# Nanobody Recognition of an RNase H Domain

The target was an RNase H type-1 domain-containing protein from Lactobacillaceae.

Target sequence: MIKIYTDAAVRPIDQQASAGCVIVTDQQQYQLKTALGPMDNHQAEFAAAIWGFEQLQTFQLPPQIVMFYTDSRLVSDAITKNYSHHYAQQLALLNNQLDRFDPVVVQWIPDRDNQGAHHLALQALS

Starting nanobody, numbered sequentially along the chain: QVQLQESGGGLVQPGGSLRLSCAASGSDLPIIAMGWYRQAPGKQREQVATIVDYGRPKYADSVKGRFTISRDNAKNTVYLQMNSLKPEDTAVYYCNAAYLITVFKVSRSWGQGTQVTVSS

All structures and binding outcomes here were predicted by computer, not measured.

## CDR3 and neighbouring contacts

The first mutant, A98V, improved predicted binding over the starting design and became the incumbent, the best design so far. In CDR3, Ala98 had only grazed target Ile65, whereas valine packed against it, as binder Val106 now did too. The extra methyl groups probably filled out a hydrophobic contact, although some packing was lost elsewhere.

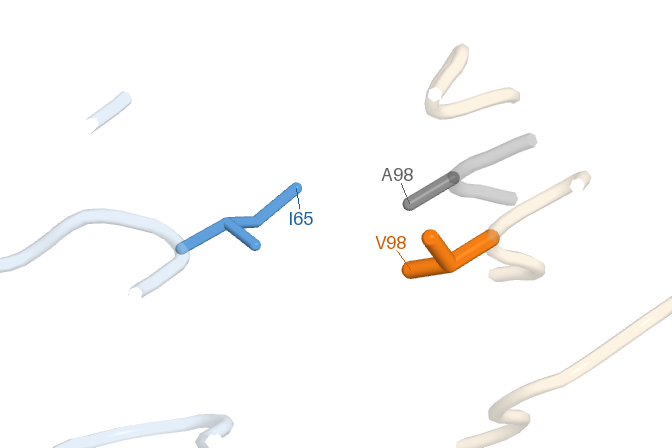
A98V beside target Ile65, with the old side chain gray, the new one orange and target residues blue. The close-ups each come from a single predicted structure, whose polar contacts are dashed; the discussion ignores those that don't recur across predictions.

L100S + V103S, both in CDR3, had a negative predicted effect. Position 100 lost its faint contact with target Gln107, and the backbone hydrogen bond from position 103 moved from target Tyr69 to Gln107. Binder Phe104 also left target Ile109 and Asp113. The small polar residues may have let the loop shift, but neither could be blamed alone.

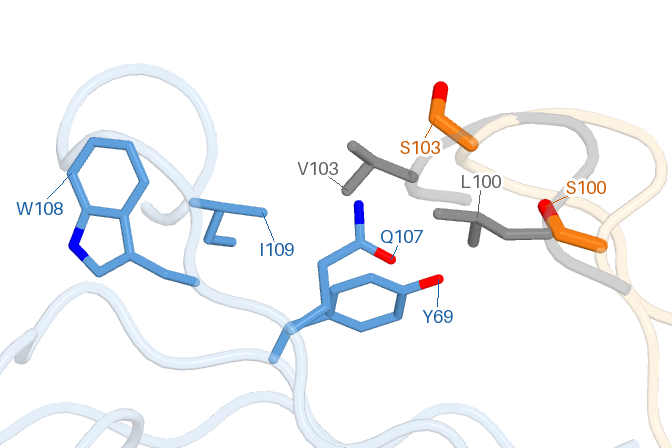
L100S + V103S near target Tyr69, Gln107, Trp108 and Ile109.

Predicted binding was reduced by R56K + L100I. In CDR2, Arg56 had packed against target Asn82 and Asn95 and formed a salt bridge with Asp99. Lysine kept the charge but held no stable contact, while Ile100, like leucine, only brushed target Gln107. The loss of arginine's reach and guanidinium group was the likelier cause.

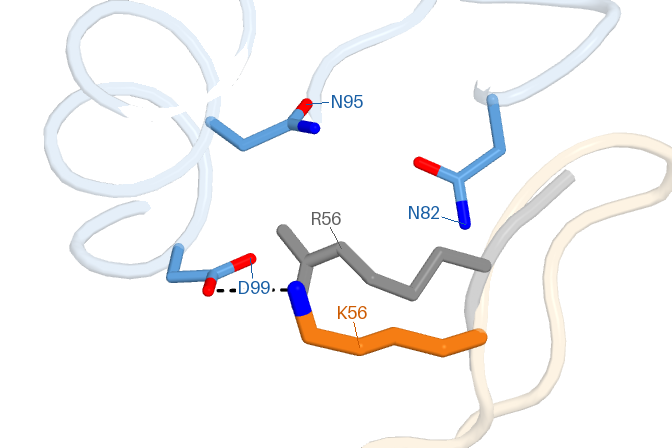
R56K near target Asn82, Asn95 and Asp99.

F104L reduced predicted binding. Leucine preserved this CDR3 residue's backbone hydrogen bond to target Lys3 and its packing against Tyr69, but no longer reached target Ile109 or Asp113. The broad phenyl ring apparently covered a surface that leucine could not span.

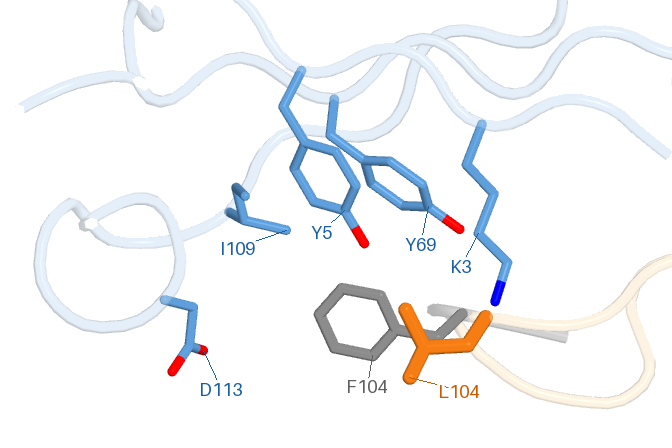
F104L among target Lys3, Tyr5, Tyr69, Ile109 and Asp113.

## CDR1 and the loops around it

With I32V + R108E, predicted binding improved, and both mutations joined Val98 in the incumbent. Val32 in CDR1 packed against target Val105 as isoleucine had, while Glu108 in CDR3 touched target Ile65 more lightly than arginine had. Binder Tyr54 and Arg56 gained hydrogen bonds to the target backbone at Val104 and Asn95, respectively. The benefit may have been indirect and could not be assigned to either mutation.

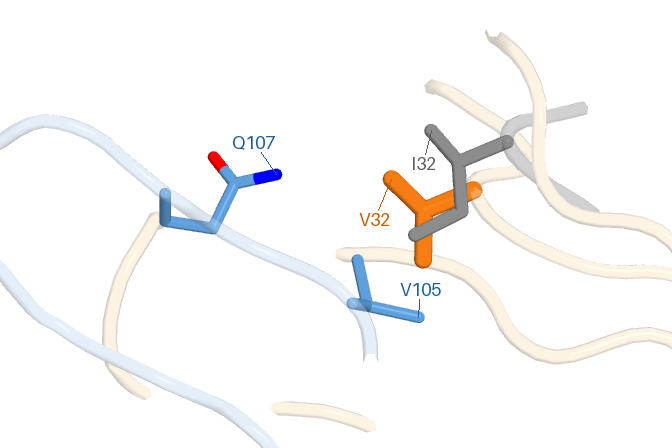
I32V beside target Val105 and Gln107.

Y54E left predicted binding essentially unchanged, so the incumbent stood. Tyr54 in CDR2 had packed against target Ile79, Thr80 and Val106 and hydrogen-bonded to the backbone of target Val104. Glutamate merely skimmed target Thr80 and Lys81. New contacts from binder Tyr37, Val52 and Asp53 may have compensated.

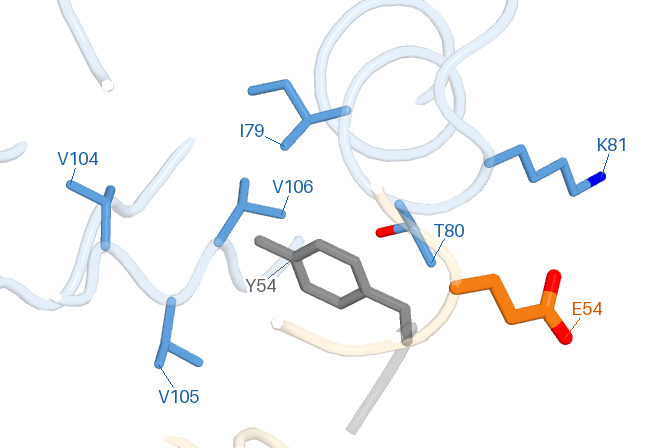
Y54E near target Ile79, Thr80, Lys81 and Val104 to Val106.

The predicted effect of V32L was negative. Leucine retained the packing against target Val105 and added target Met67, so lost contacts could not explain the result. The site may simply have suited a more compact side chain.

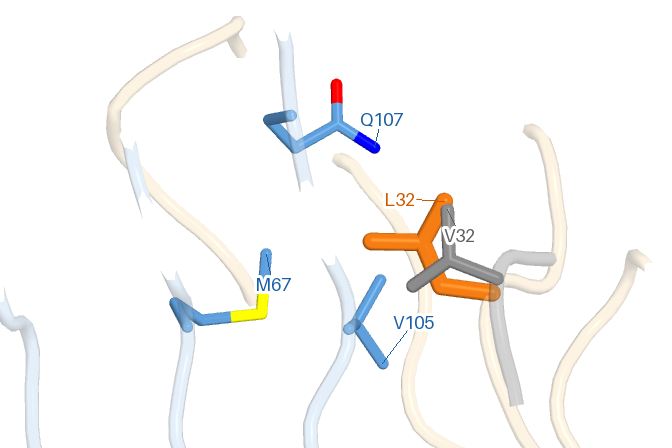
V32L beside target Met67, Val105 and Gln107.

A33S, also in CDR1, lowered predicted binding. Alanine had lightly touched target Pro103 and Val105, and serine packed against Pro103. A hydroxyl may have been poorly accommodated beside these nonpolar residues. Elsewhere, binder Arg56 lost its backbone partner at target Asn95, and binder Val106 left target Met1.

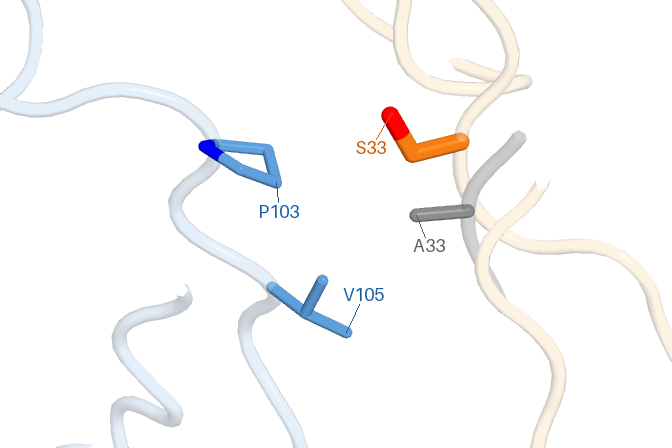
A33S beside target Pro103 and Val105.

Predicted binding also fell with V103Y in CDR3. Valine had both packed against target Tyr69 and bonded to it through the binder's backbone. Tyrosine kept only the hydrogen bond, suggesting that its ring could not settle where valine had fitted.

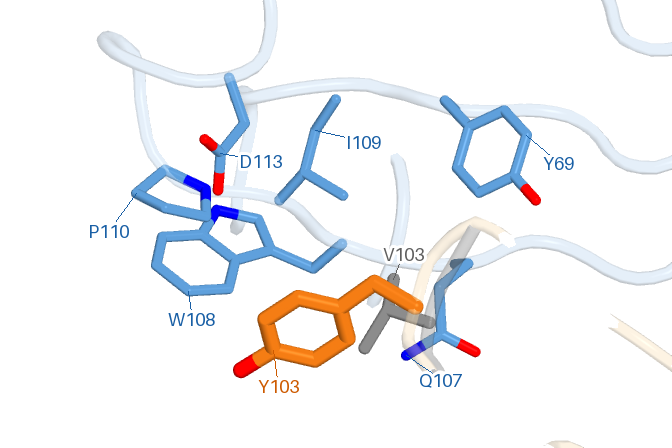
V103Y near target Tyr69, Gln107 to Pro110, and Asp113.

## CDR2 and the surface from target Ile79 to Pro103

T50V had a negative predicted effect. Threonine had hydrogen-bonded to target Asp102, whereas valine, similar in shape but lacking a hydroxyl, packed against target Pro103. That nonpolar contact apparently did not repay the lost bond.

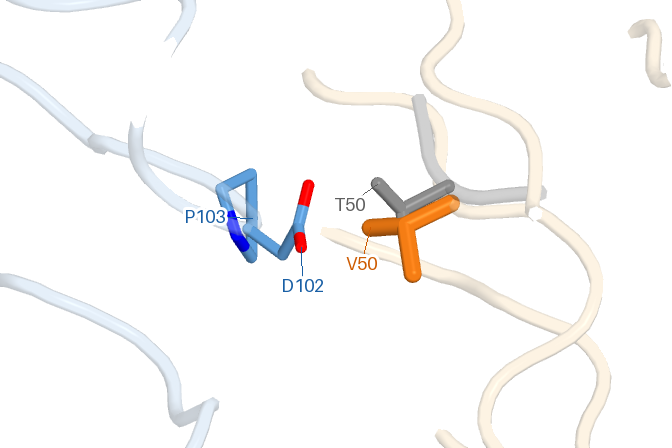
T50V beside target Asp102 and Pro103.

For R56F, predicted binding was reduced. Arginine had packed against target Asn95, hydrogen-bonded to its side chain and backbone, and paired with target Asp99. Phenylalanine only rested against target Asn82. Bulk without charge or hydrogen-bond donors seemed a poor match for this polar site.

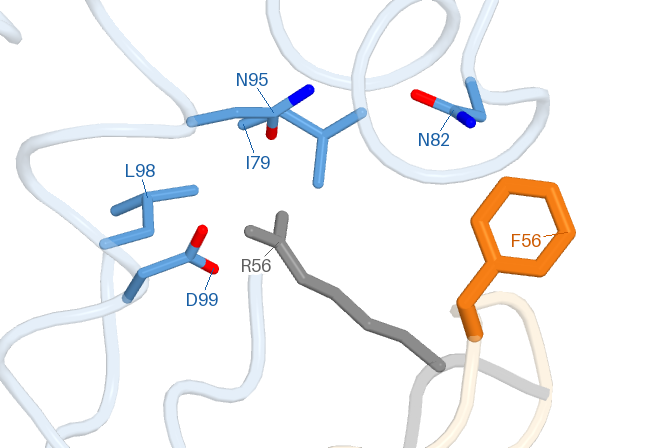
R56F near target Ile79, Asn82, Asn95, Leu98 and Asp99.

Y54T reduced predicted binding. Threonine kept only target Thr80 among tyrosine's partners, and binder Arg56 lost its hydrogen bonds to target Asn95. Since glutamate had been tolerated, loss of the ring was an incomplete explanation. A short, β-branched residue may have seated the loop less well.

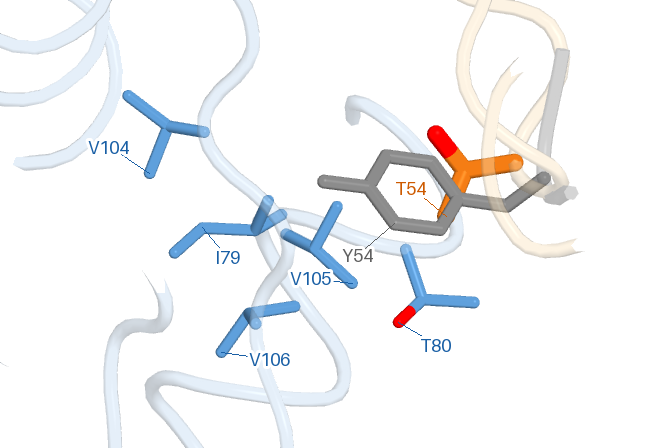
Y54T near target Ile79, Thr80 and Val104 to Val106.

The predicted effect of R56Q was likewise negative. Glutamine barely reached target Asn82 and reproduced none of arginine's contacts with target Asn95 and Asp99. Though able to form hydrogen bonds, it was probably too short, and it lacked the charge for a salt bridge.

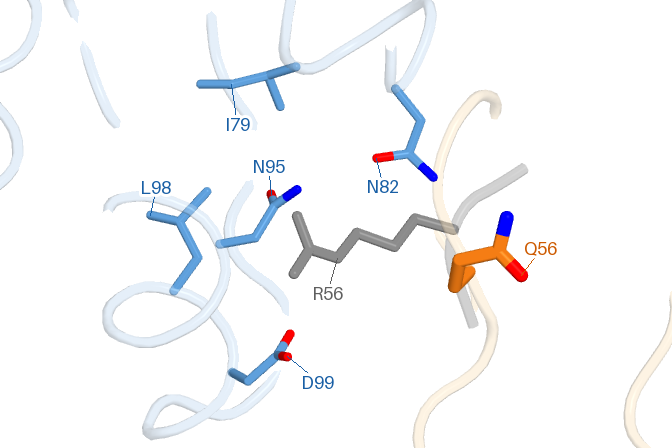
R56Q near target Ile79, Asn82, Asn95, Leu98 and Asp99.

P57T improved predicted binding and was added to the incumbent. Neither residue made lasting contact with the target, and the only new packing lay between binder Glu108 and target Ile65. The contacts did not explain the gain, although removing proline's backbone constraint may have let CDR2 adjust.

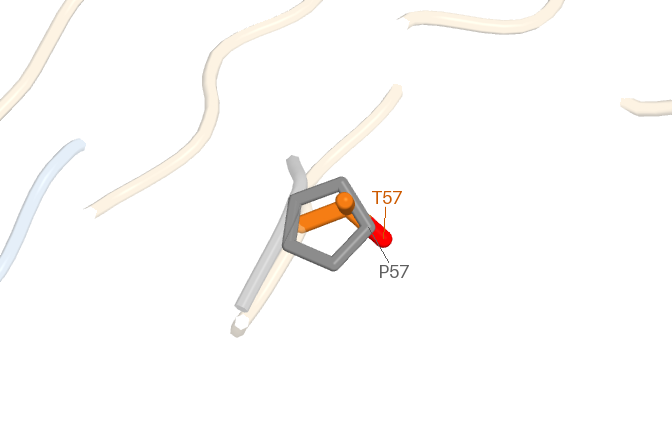
P57T, with no target residue close enough to be drawn.

The predicted effect of V52F was positive, and this mutant became the incumbent. Valine had only grazed target Pro103, Val104 and Val105, but phenylalanine packed against Pro103, a type of residue that often pairs well with aromatic rings. Binder Val98 also reached that proline, and binder Lys58 gained a salt bridge with target Asp102 and a hydrogen bond to the backbone of target Phe101. These gains apparently outweighed hydrogen bonds lost by binder Gln47, Thr50 and Tyr54.

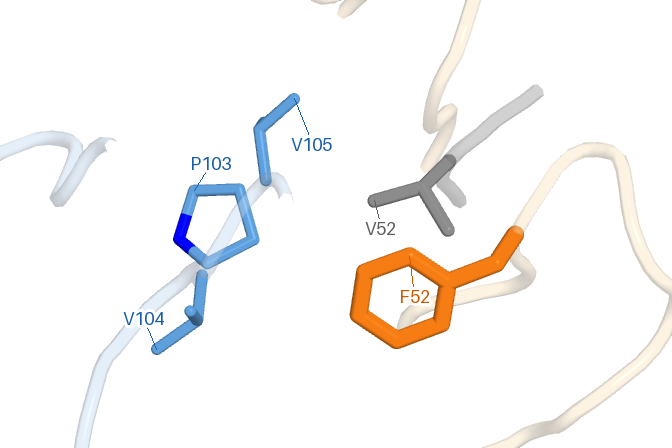
V52F beside target Pro103, Val104 and Val105.

R56S greatly reduced predicted binding. Serine gave up arginine's packing against target Asn95 and its salt bridge with Asp99, only brushing target Ile79 and Thr80. Binder Tyr54, Val98 and Leu100 lost packing too, suggesting that arginine had helped position the wider interface.

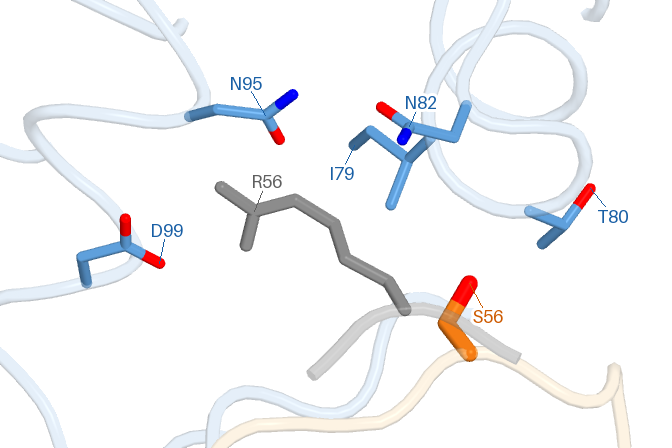
R56S near target Ile79, Thr80, Asn82, Asn95 and Asp99.

Y54V had a strongly negative predicted effect. Valine kept tyrosine's contact with target Thr80 but lost target Ile79, and binder Val98 left target Pro103. As with threonine, a short, β-branched side chain seemed ill suited here, though the two were tested in different incumbents.

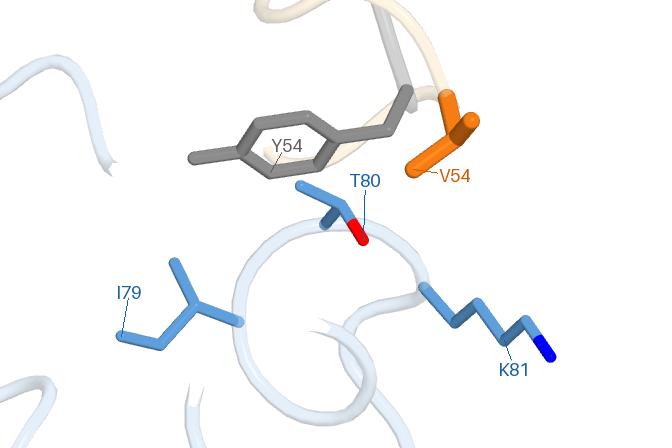
Y54V near target Ile79, Thr80 and Lys81.

Predicted binding was sharply reduced by K58Y. Lysine had packed against target Asp99, hydrogen-bonded to the target backbone at Asp99 and Phe101, and formed a salt bridge with target Asp102. The mutant could not be placed reliably on the target, so its contacts were unknown. Losing a positive charge beside two aspartates was a plausible cause.

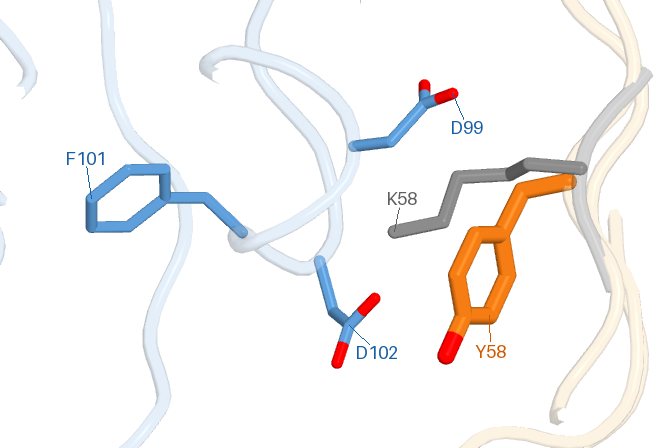
K58Y laid onto the incumbent's pose, near target Asp99, Phe101 and Asp102.

## The interface as a whole

The best design carried I32V + V52F + P57T + A98V + R108E. Its predicted binding was greatly improved over the starting nanobody, and its interface was modelled with confidence.

Final sequence: QVQLQESGGGLVQPGGSLRLSCAASGSDLPIVAMGWYRQAPGKQREQVATIFDYGRTKYADSVKGRFTISRDNAKNTVYLQMNSLKPEDTAVYYCNAVYLITVFKVSESWGQGTQVTVSS

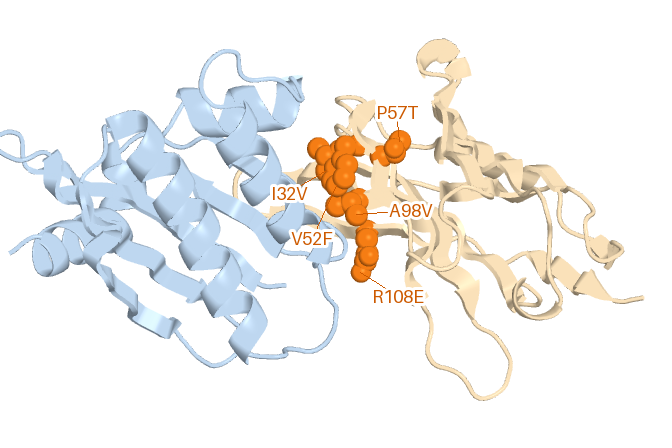
The final complex, with the target pale blue, the binder pale orange and side chains that differ from the start as orange spheres.

The predictions favored two long, basic side chains in CDR2 against the target's acidic patch: binder Arg56 at target Asn95 and Asp99, and binder Lys58 at target Asp99, Phe101 and Asp102. Every mutant that replaced either one fared worse.

Beside this patch, they favored fitted nonpolar packing. Binder Phe52 and Val98 met target Pro103, binder Val98 and Val106 met target Ile65, and binder Val32 met target Val105. In CDR3, compact Val103 and aromatic Phe104 made backbone hydrogen bonds to target Tyr69 and Lys3, respectively, with the ring covering target Tyr69 and Ile109. Binder Tyr54 suited target Ile79 and Thr80, although glutamate was tolerated in an earlier incumbent.

The predictions argued against leucine at binder positions 32 and 104, serine at 33, tyrosine at 103, and valine at 50 while threonine still bonded to target Asp102. The largest predicted losses came from short side chains at binder positions 54 and 56 and from replacing the lysine at 58.